The target was the NlpC/P60 domain-containing protein from Veillonellaceae.

Target sequence: MRQMMHRLLVFSLLFSAVVMPAGAYNIGDRGVQVMKIQKQLVKYGYPIGTDGIYGSETARAVQRFQADKGLDIDGIVDSKTYKKLLGSSMPKNEAKRAEKAKSKTVAMKTKYPSSRNYTEYSKIKKFTSHDVIGDRLVSTANKYVGVPYVFGGNTPSGFDCSGFTRYVFSHNGINLPRMADEQYRIGSAVSRSELIPGDLVFFSTYEPGASHAGIYVGDNQFISATSSGGIRVDSMDSGYWASRYVGAKRVR

Starting binder sequence: MFTESLTELYEYLKKKGNKKAIKLLKKVAKILKKEDENYIEEADMSLMKIIKAVKKDKEALKKVQKLMNSIQPIIKDGELDEFKDFLKKFAKQ

The predicted pose of the binder on its target:
């Protein structure tokens, strides 16, 4: 009884006296600090989205980083992981930087598998060590979101689908053929499950064969020039794109 | 500019007797009017089919490009509702 009361008092006093968040970023968090975390993970070679939304993709990249650095592999960016990743102390009062996210992110726990790391670690390490060019291709491509579609276009004044991919690749030192079907005939074939950012993705749309080309940007998304929407990001999992998927090529 | 671009292309294709391209153009109008899931992609496919159907006609290609230039900002800004009555009438022609 006295020991339990003493522990309750100490816990109560510490909780009320230190009313500070646990100081962790986890699934459901969003904001500028999440974007900083994501950008640092990309610098370490973990190709993920940097949209400022801490999703399962970000959590897995954190797990790989933690494995590489000998940290607890939980997919949670606590103060120790933050310092290893960004090189500075984690900003205090961060639960509050989850701002408009009404999720109970700081109080919620997400279970992360620690026992899977050997197989996925092998794939991630292999993947991250060889994809710097893919990240640059995606970064270049994102600069042109919203640029209009122009038939036969191959400049930032307007692109068609294969003119866009060719322009992006040329600015990263890779020459592509002009036509989408020609682009589909070069490079190494890539399975859907082995896609990484910067891979070319191809669809059969207005005519049979590889008639539409885009650039994979991760998270089953790709960026391409569309005639009605200009340069835009679309999901490969939508019914329209999924049913028209032809294949992918790695040209780098 | 969108309504003008659509009407100009339609009248030109009608003058040329290009029934296939007219049918595809009316399909674009129906797709934009309905805004079903993936309407942007469906409109894109129909527009590209029109380009294929008129590829030997430089004047038609210019009018299709003008139409695409007028559609893209409307889709980007989410302003299709303002054209729904026009699209309904156009598709019935």
């Amino acid at each position: 009884m006295r020991q339990m009361m003493h522990r309750l008092l100490v816990f109560s006093l510490l909780f009320s006296a230190v009313v500070m968040p646990a100081g962790a970023y986890n699934i459901g968090d969003r904001g500028v600090q999440v974007m900083k975390i994501q950008k640092q993970l990309v610098k370490y070679g973990y190709p993920i989205g940097t949209d400022g939304i801490y999703g399962s993709e970000t959590a897995r990249a954190v797990q790989r980083f933690q494995a590489d650095k000998g940290l607890d592999i939980d997919g949670i960016v606590d103060s120790k992981t933050y310092k290893k990743l960004l090189g500075s102390s984690m900003p205090k009062n961060e639960a509050k930087r989850a701002e408009k996210a009404k999720s109970k992110t700081v109080a919620m726990k997400t279970k992360y598998p620690s026992s899977r790391n050997y197989t996925e670690y092998s794939k991630i390490k292999k993947f991250t060590s060889h994809d710097v060019i893919g990240d640059r291709l995606v970064s270049t491509a994102n600069k042109y979101v919203g640029v209009p579609y122009v038939f036969g276009g191959n400049t930032p004044s307007g692109f068609d689908c294969s003119g866009f991919t060719r322009y992006v690749f040329s600015h990263n030192g890779i020459n592509l053929p002009r036509m989408a079907d020609e682009q589909y005939r070069i490079g190494s074939a890539v399975s859907r499950s082995e896609l990484i950012p910067g891979d070319l993705v191809f669809f059969s749309t207005y005519e049979p064969g590889a008639s539409h080309a885009g650039i994979y940007v991760g998270d089953n998304q790709f960026i391409s020039a569309t005639s009605s929407g200009g340069i835009r990001v679309d999901s490969m999992d939508s019914g329209y794109w999924a049913s028209r998927y032809v294949g992918a090529k790695r040209v780098r | 500019m969108f309504t003008e671009s659509l009407t100009e292309l339609y009248e030109y294709l009608k003058k040329k007797g290009n029934k296939k391209a007219i049918k595809l153009l009316k399909k674009v109008a129906k797709i934009l009017k309905k805004e079903d899931e993936n309407y942007i992609e469906e409109a894109d496919m129909s527009l590209m089919k029109i380009i294929k159907a008129v590829k030997k006609d430089k004047e038609a290609l210019k009018k299709v490009q003008k139409l695409m230039n007028s559609i893209q900002p409307i889709i980007k800004d989410g302003e299709l509702d303002e054209f729904k009555d026009f699209l309904k009438k156009f598709a019935k022609q």

All structures and binding effects described here are computed predictions, not measurements.

## Variant 1: Asp44→Ser/Lys49→Trp

In the binder's third helix, Asp44 lay against target Thr226 and hydrogen-bonded to Ser227, while Lys49 rested on target Tyr206. With serine and tryptophan in their places, the variant ranked lower than the start, which remained the working design. No reliable binding arrangement emerged. Serine may have been too short to preserve the hydrogen bonds, or tryptophan too bulky.

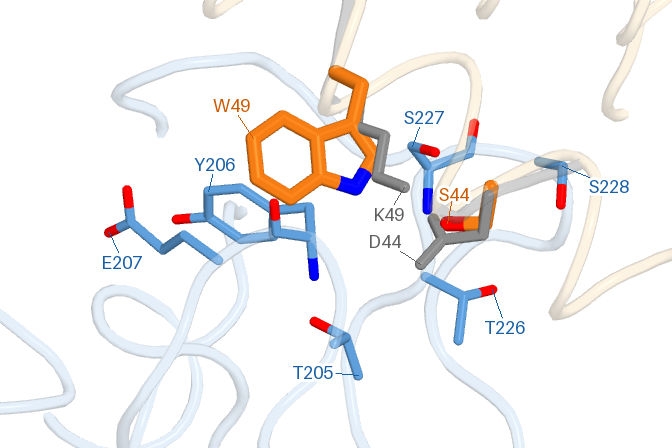
Asp44→Ser/Lys49→Trp overlaid on the earlier pose near target Tyr206 and Ser227, with old side chains gray, new ones orange and target residues blue. Dashes in these pictures mark polar contacts in a single prediction; the description keeps to bonds found in a majority of the models.

## Variant 2: Met48→Gln/Gln72→Lys

Binder Met48 touched target Tyr149 and Tyr206. Gln72, in the fourth helix, contacted target Pro148 and Ser228 and hydrogen-bonded to the backbones of Tyr149 and Ser227. Predicted affinity decreased when both were replaced. The complex was uncertain, but glutamine might suit aromatic neighbors less well than methionine, and lysine's side chain cannot accept hydrogen bonds as an amide does.

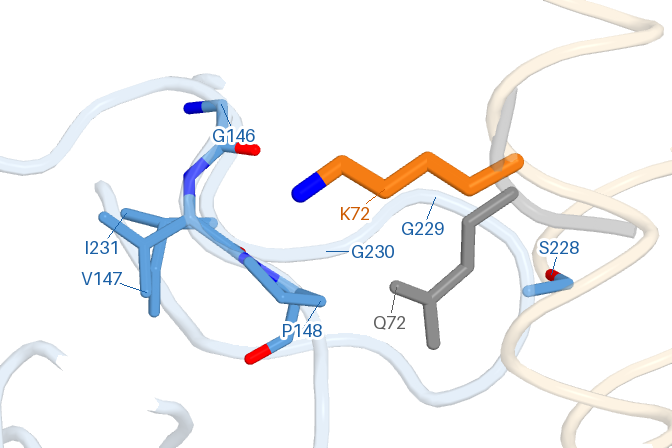
Gln72→Lys overlaid on the earlier pose beside target Pro148 and Ser228.

## Variant 3: Met68→Arg/Ile75→Lys

Along the binder's fourth helix, Met68 sat against target Tyr149 and Ser227, and Ile75 against target Ser228. This variant ranked far lower and could not be placed with confidence. Partly burying positive charges where nonpolar side chains had been was probably costly.

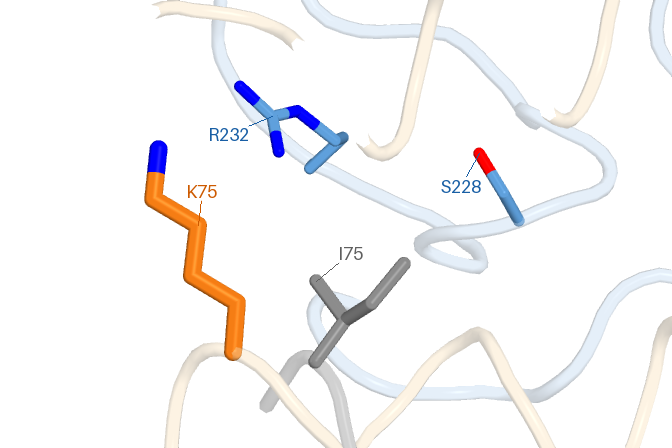
Ile75→Lys overlaid on the earlier pose near target Ser228 and Arg232.

## Variant 4: Gln72→Arg/Ile75→Thr

Binder Gln72 and Ile75 both touched target Ser228, and the glutamine also bonded to the target backbone. The changes were predicted to weaken binding greatly. Without a dependable structure, the blame could not be divided between the longer, charged arginine and the smaller, more polar threonine.

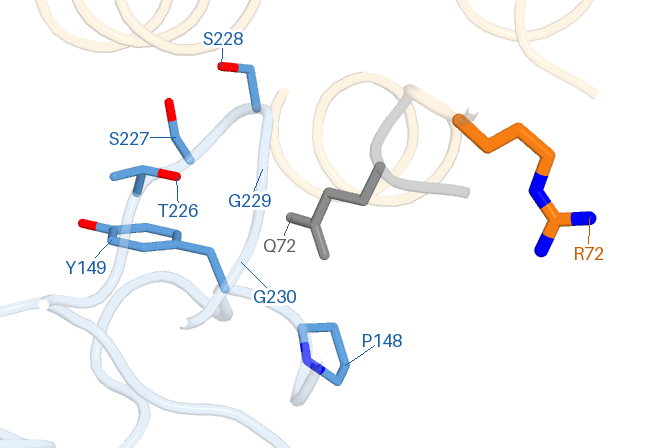
Gln72→Arg overlaid on the earlier pose among target Pro148, Tyr149 and Ser228.

## Variant 5: Ile40→Val/Lys52→Tyr

Binder Ile40 leaned on target Arg232 and bonded through its backbone to Ser228, while Lys52 formed a salt bridge with target Glu207. Predicted affinity was essentially unchanged, and neither change was kept. Valine only grazed its neighbors, and binder Gln72 lost contact with Ser228 as the binder shifted. Tyrosine, however, met target Phe151 and Tyr206, hydrogen-bonding to the latter, so gains may have offset losses.

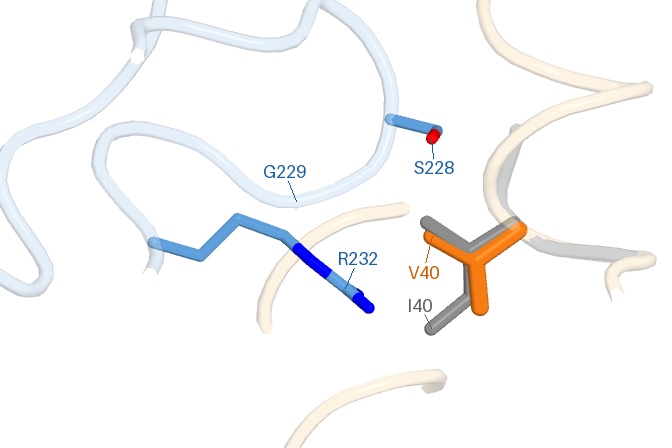
Ile40→Val beside target Ser228 and Arg232.

## Variant 6: Met68→Arg

Here only binder Met68, the neighbor of target Tyr149 and Ser227, was replaced. The variant ranked far lower, with no trustworthy placement. Arginine was therefore damaging even without the Ile75 change of variant 3, suggesting that this site tolerated charge poorly.

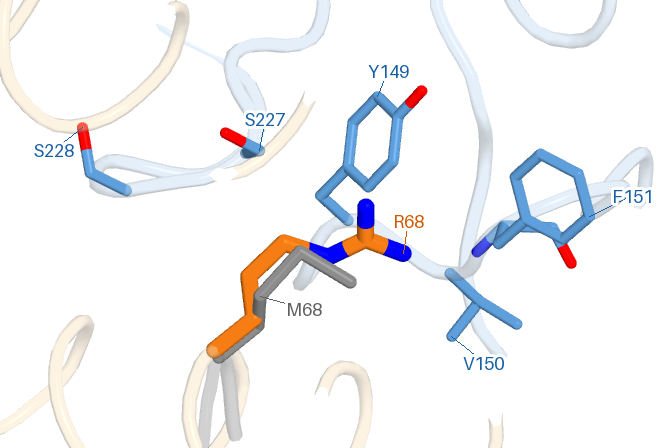
Met68→Arg overlaid on the earlier pose near target Tyr149 and Ser227.

## Variant 7: Met45→Glu/Met68→Ile

Binder Met45 lay on target Thr205 and Tyr206, and Met68 on target Tyr149 and Ser227. Predicted affinity increased greatly, and this variant became the working design. Glu45 retained the old contacts while adding a hydrogen bond to target Tyr240 and a salt bridge to Arg244. Ile68 kept methionine's partners, although the binder shifted and gave up some contacts at positions 40, 41 and 44. Both the new charge pair and the less flexible isoleucine could have helped.

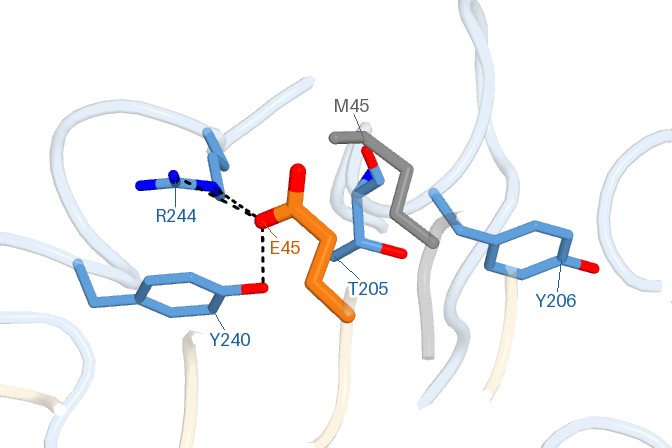
Met45→Glu among target Thr205, Tyr206, Tyr240 and Arg244.

## Variant 8: Ile68→Ala

Binder Ile68, seated against target Tyr149 and Ser227, was trimmed to alanine. The result ranked far below the working design. Alanine no longer reached Tyr149 and merely brushed target Ser227 and Ser228. Being nonpolar was apparently insufficient without the bulk to fill the space.

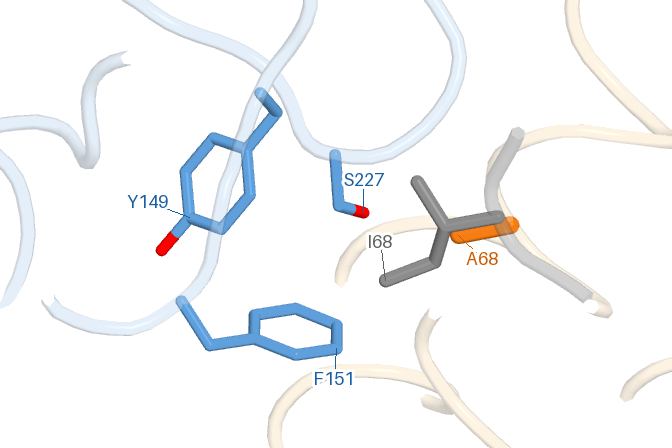
Ile68→Ala near target Tyr149, Phe151 and Ser227.

## Variant 9: Asp81→Gln

Asp81, in the binder's fifth helix, had no consistent contact with the target. Its replacement was predicted to weaken binding. Glutamine found no stable partner either, although the binder moved and its Gln72 gained a hydrogen bond to the target Gly146 backbone. The contacts did not explain the decline.

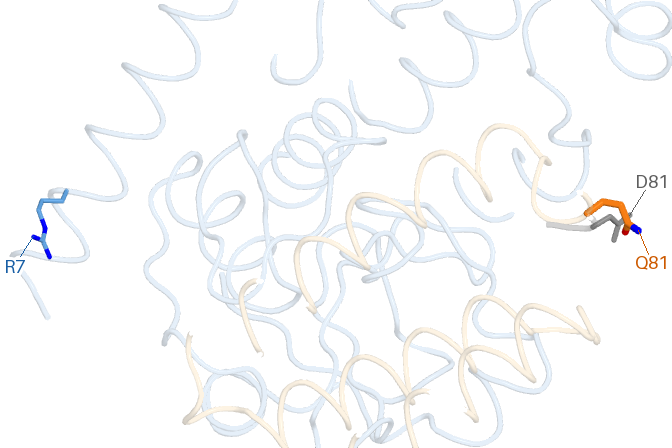
Asp81→Gln shown with target Arg7.

## Variant 10: Ile40→Gln

In the working design, Ile40 of the third helix made only glancing contact with target Ser228 and Arg232. The glutamine variant ranked higher and was carried forward. Its amide hydrogen-bonded to Arg232, plausibly suiting that charged neighbor better than a hydrocarbon had. Binder Gln72 also reached the target Gly146 backbone, but that bond had accompanied a decline in variant 9.

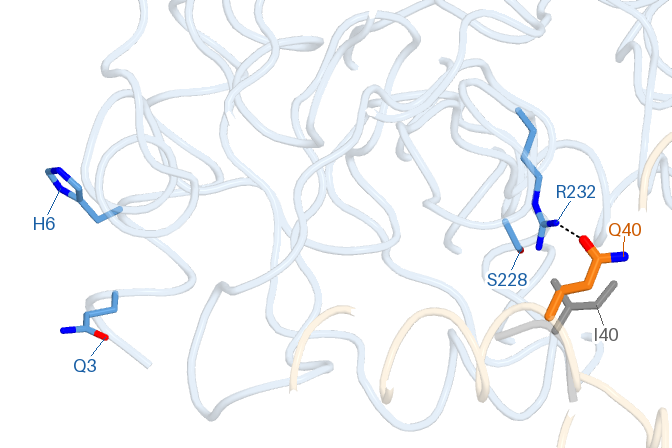
Ile40→Gln beside target Ser228 and Arg232.

## Variant 11: Gln40→Glu/Ile68→Met

Binder Gln40 bonded to target Arg232, and Ile68 touched target Tyr149 and Ser227. Changing both decreased predicted affinity, even though Glu40 formed a salt bridge with Arg232 and Met68 kept the same neighbors. The shifted binder gained a bond from Gln72 to the target Gly229 backbone but brought its Lys76 close to target Arg30. That repulsion, methionine's flexibility or the cost of stripping water from glutamate may have outweighed the gains.

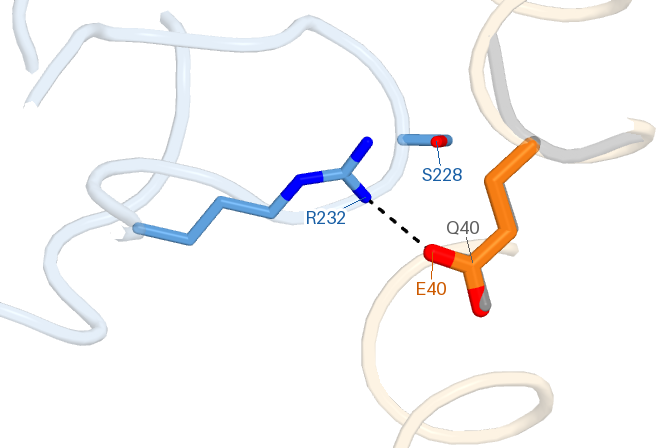
Gln40→Glu near target Ser228 and Arg232, with the old binder overlaid on the new pose.

## Variant 12: Gln72→Tyr

Binder Gln72 now bonded to the target Gly146 backbone and touched Pro148, Ser228 and Gly229. Tyrosine ranked about the same, so glutamine stayed. The new residue preserved the Gly146 bond and Gly229 contact, suggesting that these mattered more than the others, or that the ring compensated for their loss.

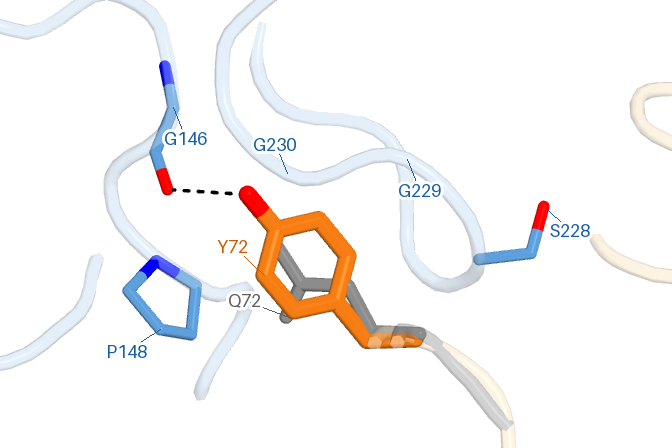
Gln72→Tyr near target Gly146 and Gly229, with the old binder overlaid on the new pose.

## Variant 13: Asp44→Tyr/Glu45→Val

Binder Asp44 hydrogen-bonded to target Ser227 and Ser228, while Glu45 engaged target Thr205, Tyr206, Tyr240 and Arg244. Predicted affinity decreased sharply without these acids, and the binder's position became uncertain. Tyrosine probably crowded the serine loop, and valine could not supply a salt bridge, but their effects were not separated.

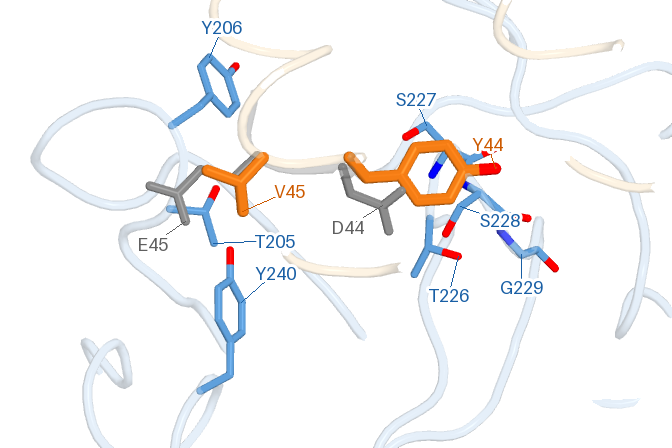
Asp44→Tyr/Glu45→Val overlaid on the earlier pose near target Tyr206, Ser227 and Tyr240.

## Variant 14: Gln40→Phe/Lys52→Arg

Binder Gln40 hydrogen-bonded to target Arg232, and Lys52 paired with target Glu207. This variant ranked lower. Arg52 preserved the salt bridge, while Phe40 lay across target Ser228, Gly229 and Arg232, bonding to Ser228 through its backbone. Binder Asp44 rearranged its contacts, and Glu42 left target Tyr240. Losing the polar bond to Arg232 was one plausible cause among several.

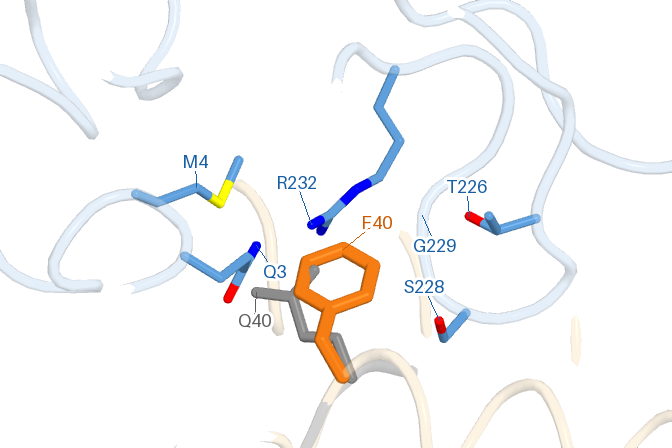
Gln40→Phe near target Ser228, Gly229 and Arg232, with the old binder overlaid on the new pose.

## Variant 15: Ile68→Glu/Ile75→Glu

Binder Ile68 rested on target Tyr149 and Ser227, whereas Ile75 scarcely reached target Ser228. Glutamate at both positions was predicted to weaken binding greatly, and no convincing complex resulted. Given the effect of arginine alone, charge at position 68 was the likelier cause.

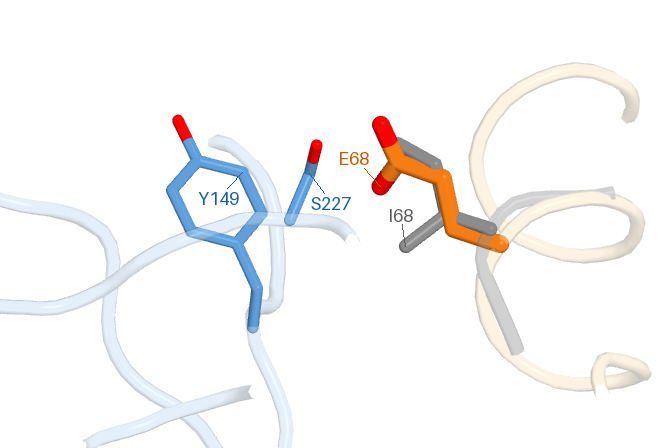
Ile68→Glu overlaid on the earlier pose beside target Tyr149 and Ser227.

## Variant 16: Ile31→Leu/Ala43→Val

Neither Ile31, in the binder's second helix, nor Ala43, in its third, touched the target consistently. Together, the changes were predicted to strengthen binding, and both entered the working design. The new residues also lacked lasting target contacts, but binder Asp44 traded packing against target Ser227 for a hydrogen bond to its backbone. Altered packing within the binder may have repositioned the helix, although the contacts left the cause unclear.

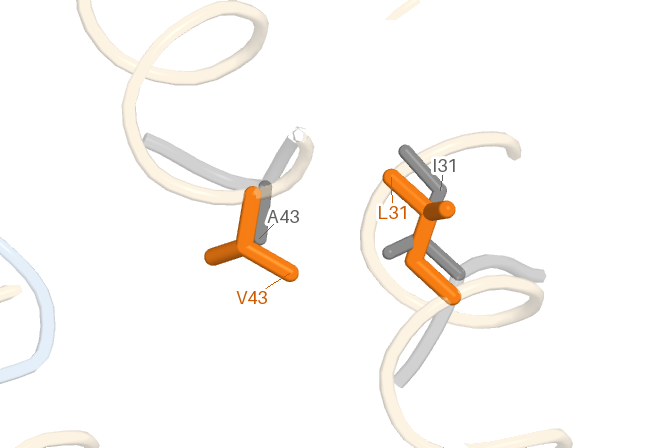
Ile31→Leu/Ala43→Val, with no target residue near enough to be drawn.

## Variant 17: Asp44→Gln/Ile68→Met

Binder Asp44 touched target Thr226, hydrogen-bonded to Ser227 and Ser228, and formed a salt bridge with Arg232. Ile68 still met target Tyr149 and Ser227. The variant ranked far lower. Gln44 was left touching Thr226 and bonding to Ser227 through its own backbone, while Met68 kept isoleucine's partners. New contacts from binder Gln40, Val43 and Leu47 did not compensate. Loss of the aspartate's polar network probably mattered, though methionine may have contributed.

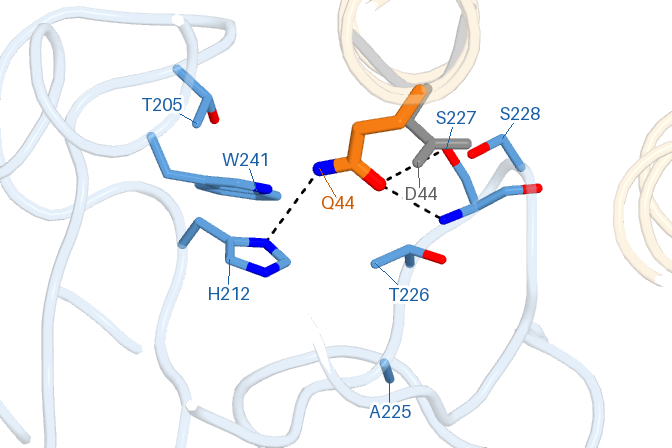
Asp44→Gln among target Thr226, Ser227 and Ser228.

## The resulting design

Variant 16 was the best overall and ranked far higher than the start, carrying Ile31→Leu/Ile40→Gln/Ala43→Val/Met45→Glu/Met68→Ile. Its interface was modeled with confidence.

Final binder sequence: MFTESLTELYEYLKKKGNKKAIKLLKKVAKLLKKEDENYQEEVDESLMKIIKAVKKDKEALKKVQKLINSIQPIIKDGELDEFKDFLKKFAKQ

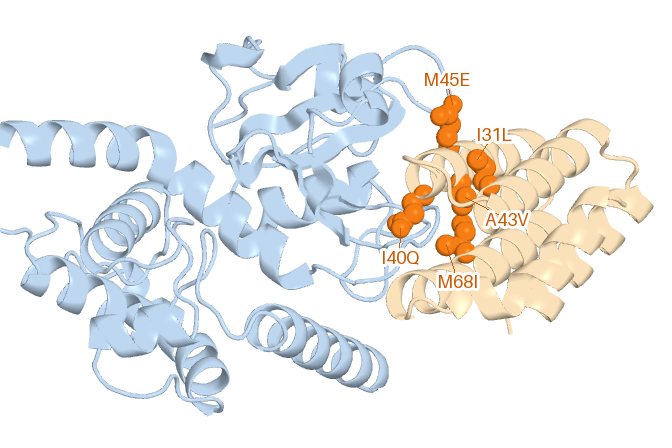
The whole final complex, with the target pale blue, the binder pale orange and side chains that differ from the start as orange spheres.

The predictions favored a binder whose third helix supplied well-matched polar groups: a short acid at position 44 for the target's Thr226–Ser228 loop, glutamate at 45 for target Tyr240 and Arg244, and a neutral amide at 40 for target Arg232. Binder Glu41 and Lys52 added salt bridges to target Arg232 and Glu207, respectively, although neither was tested alone.

On the fourth helix, the models preferred a substantial nonpolar side chain at 68 against target Tyr149, with isoleucine in the highest-ranking designs. Position 72 suited a neutral hydrogen-bonding residue, glutamine or tyrosine, able to reach the target backbone. Binder Met48, Ile51 and Leu61 covered the target's aromatic residues, and Gln65 bonded to its backbone. Away from direct contact, Leu31 and Val43 were favored as a pair.

The clearest things to avoid were charge or a very small side chain at 68. Replacing Asp44, putting positive charge at 72 or making 75 polar also accompanied weaker predicted binding, but only in combined changes, so those warnings were less certain.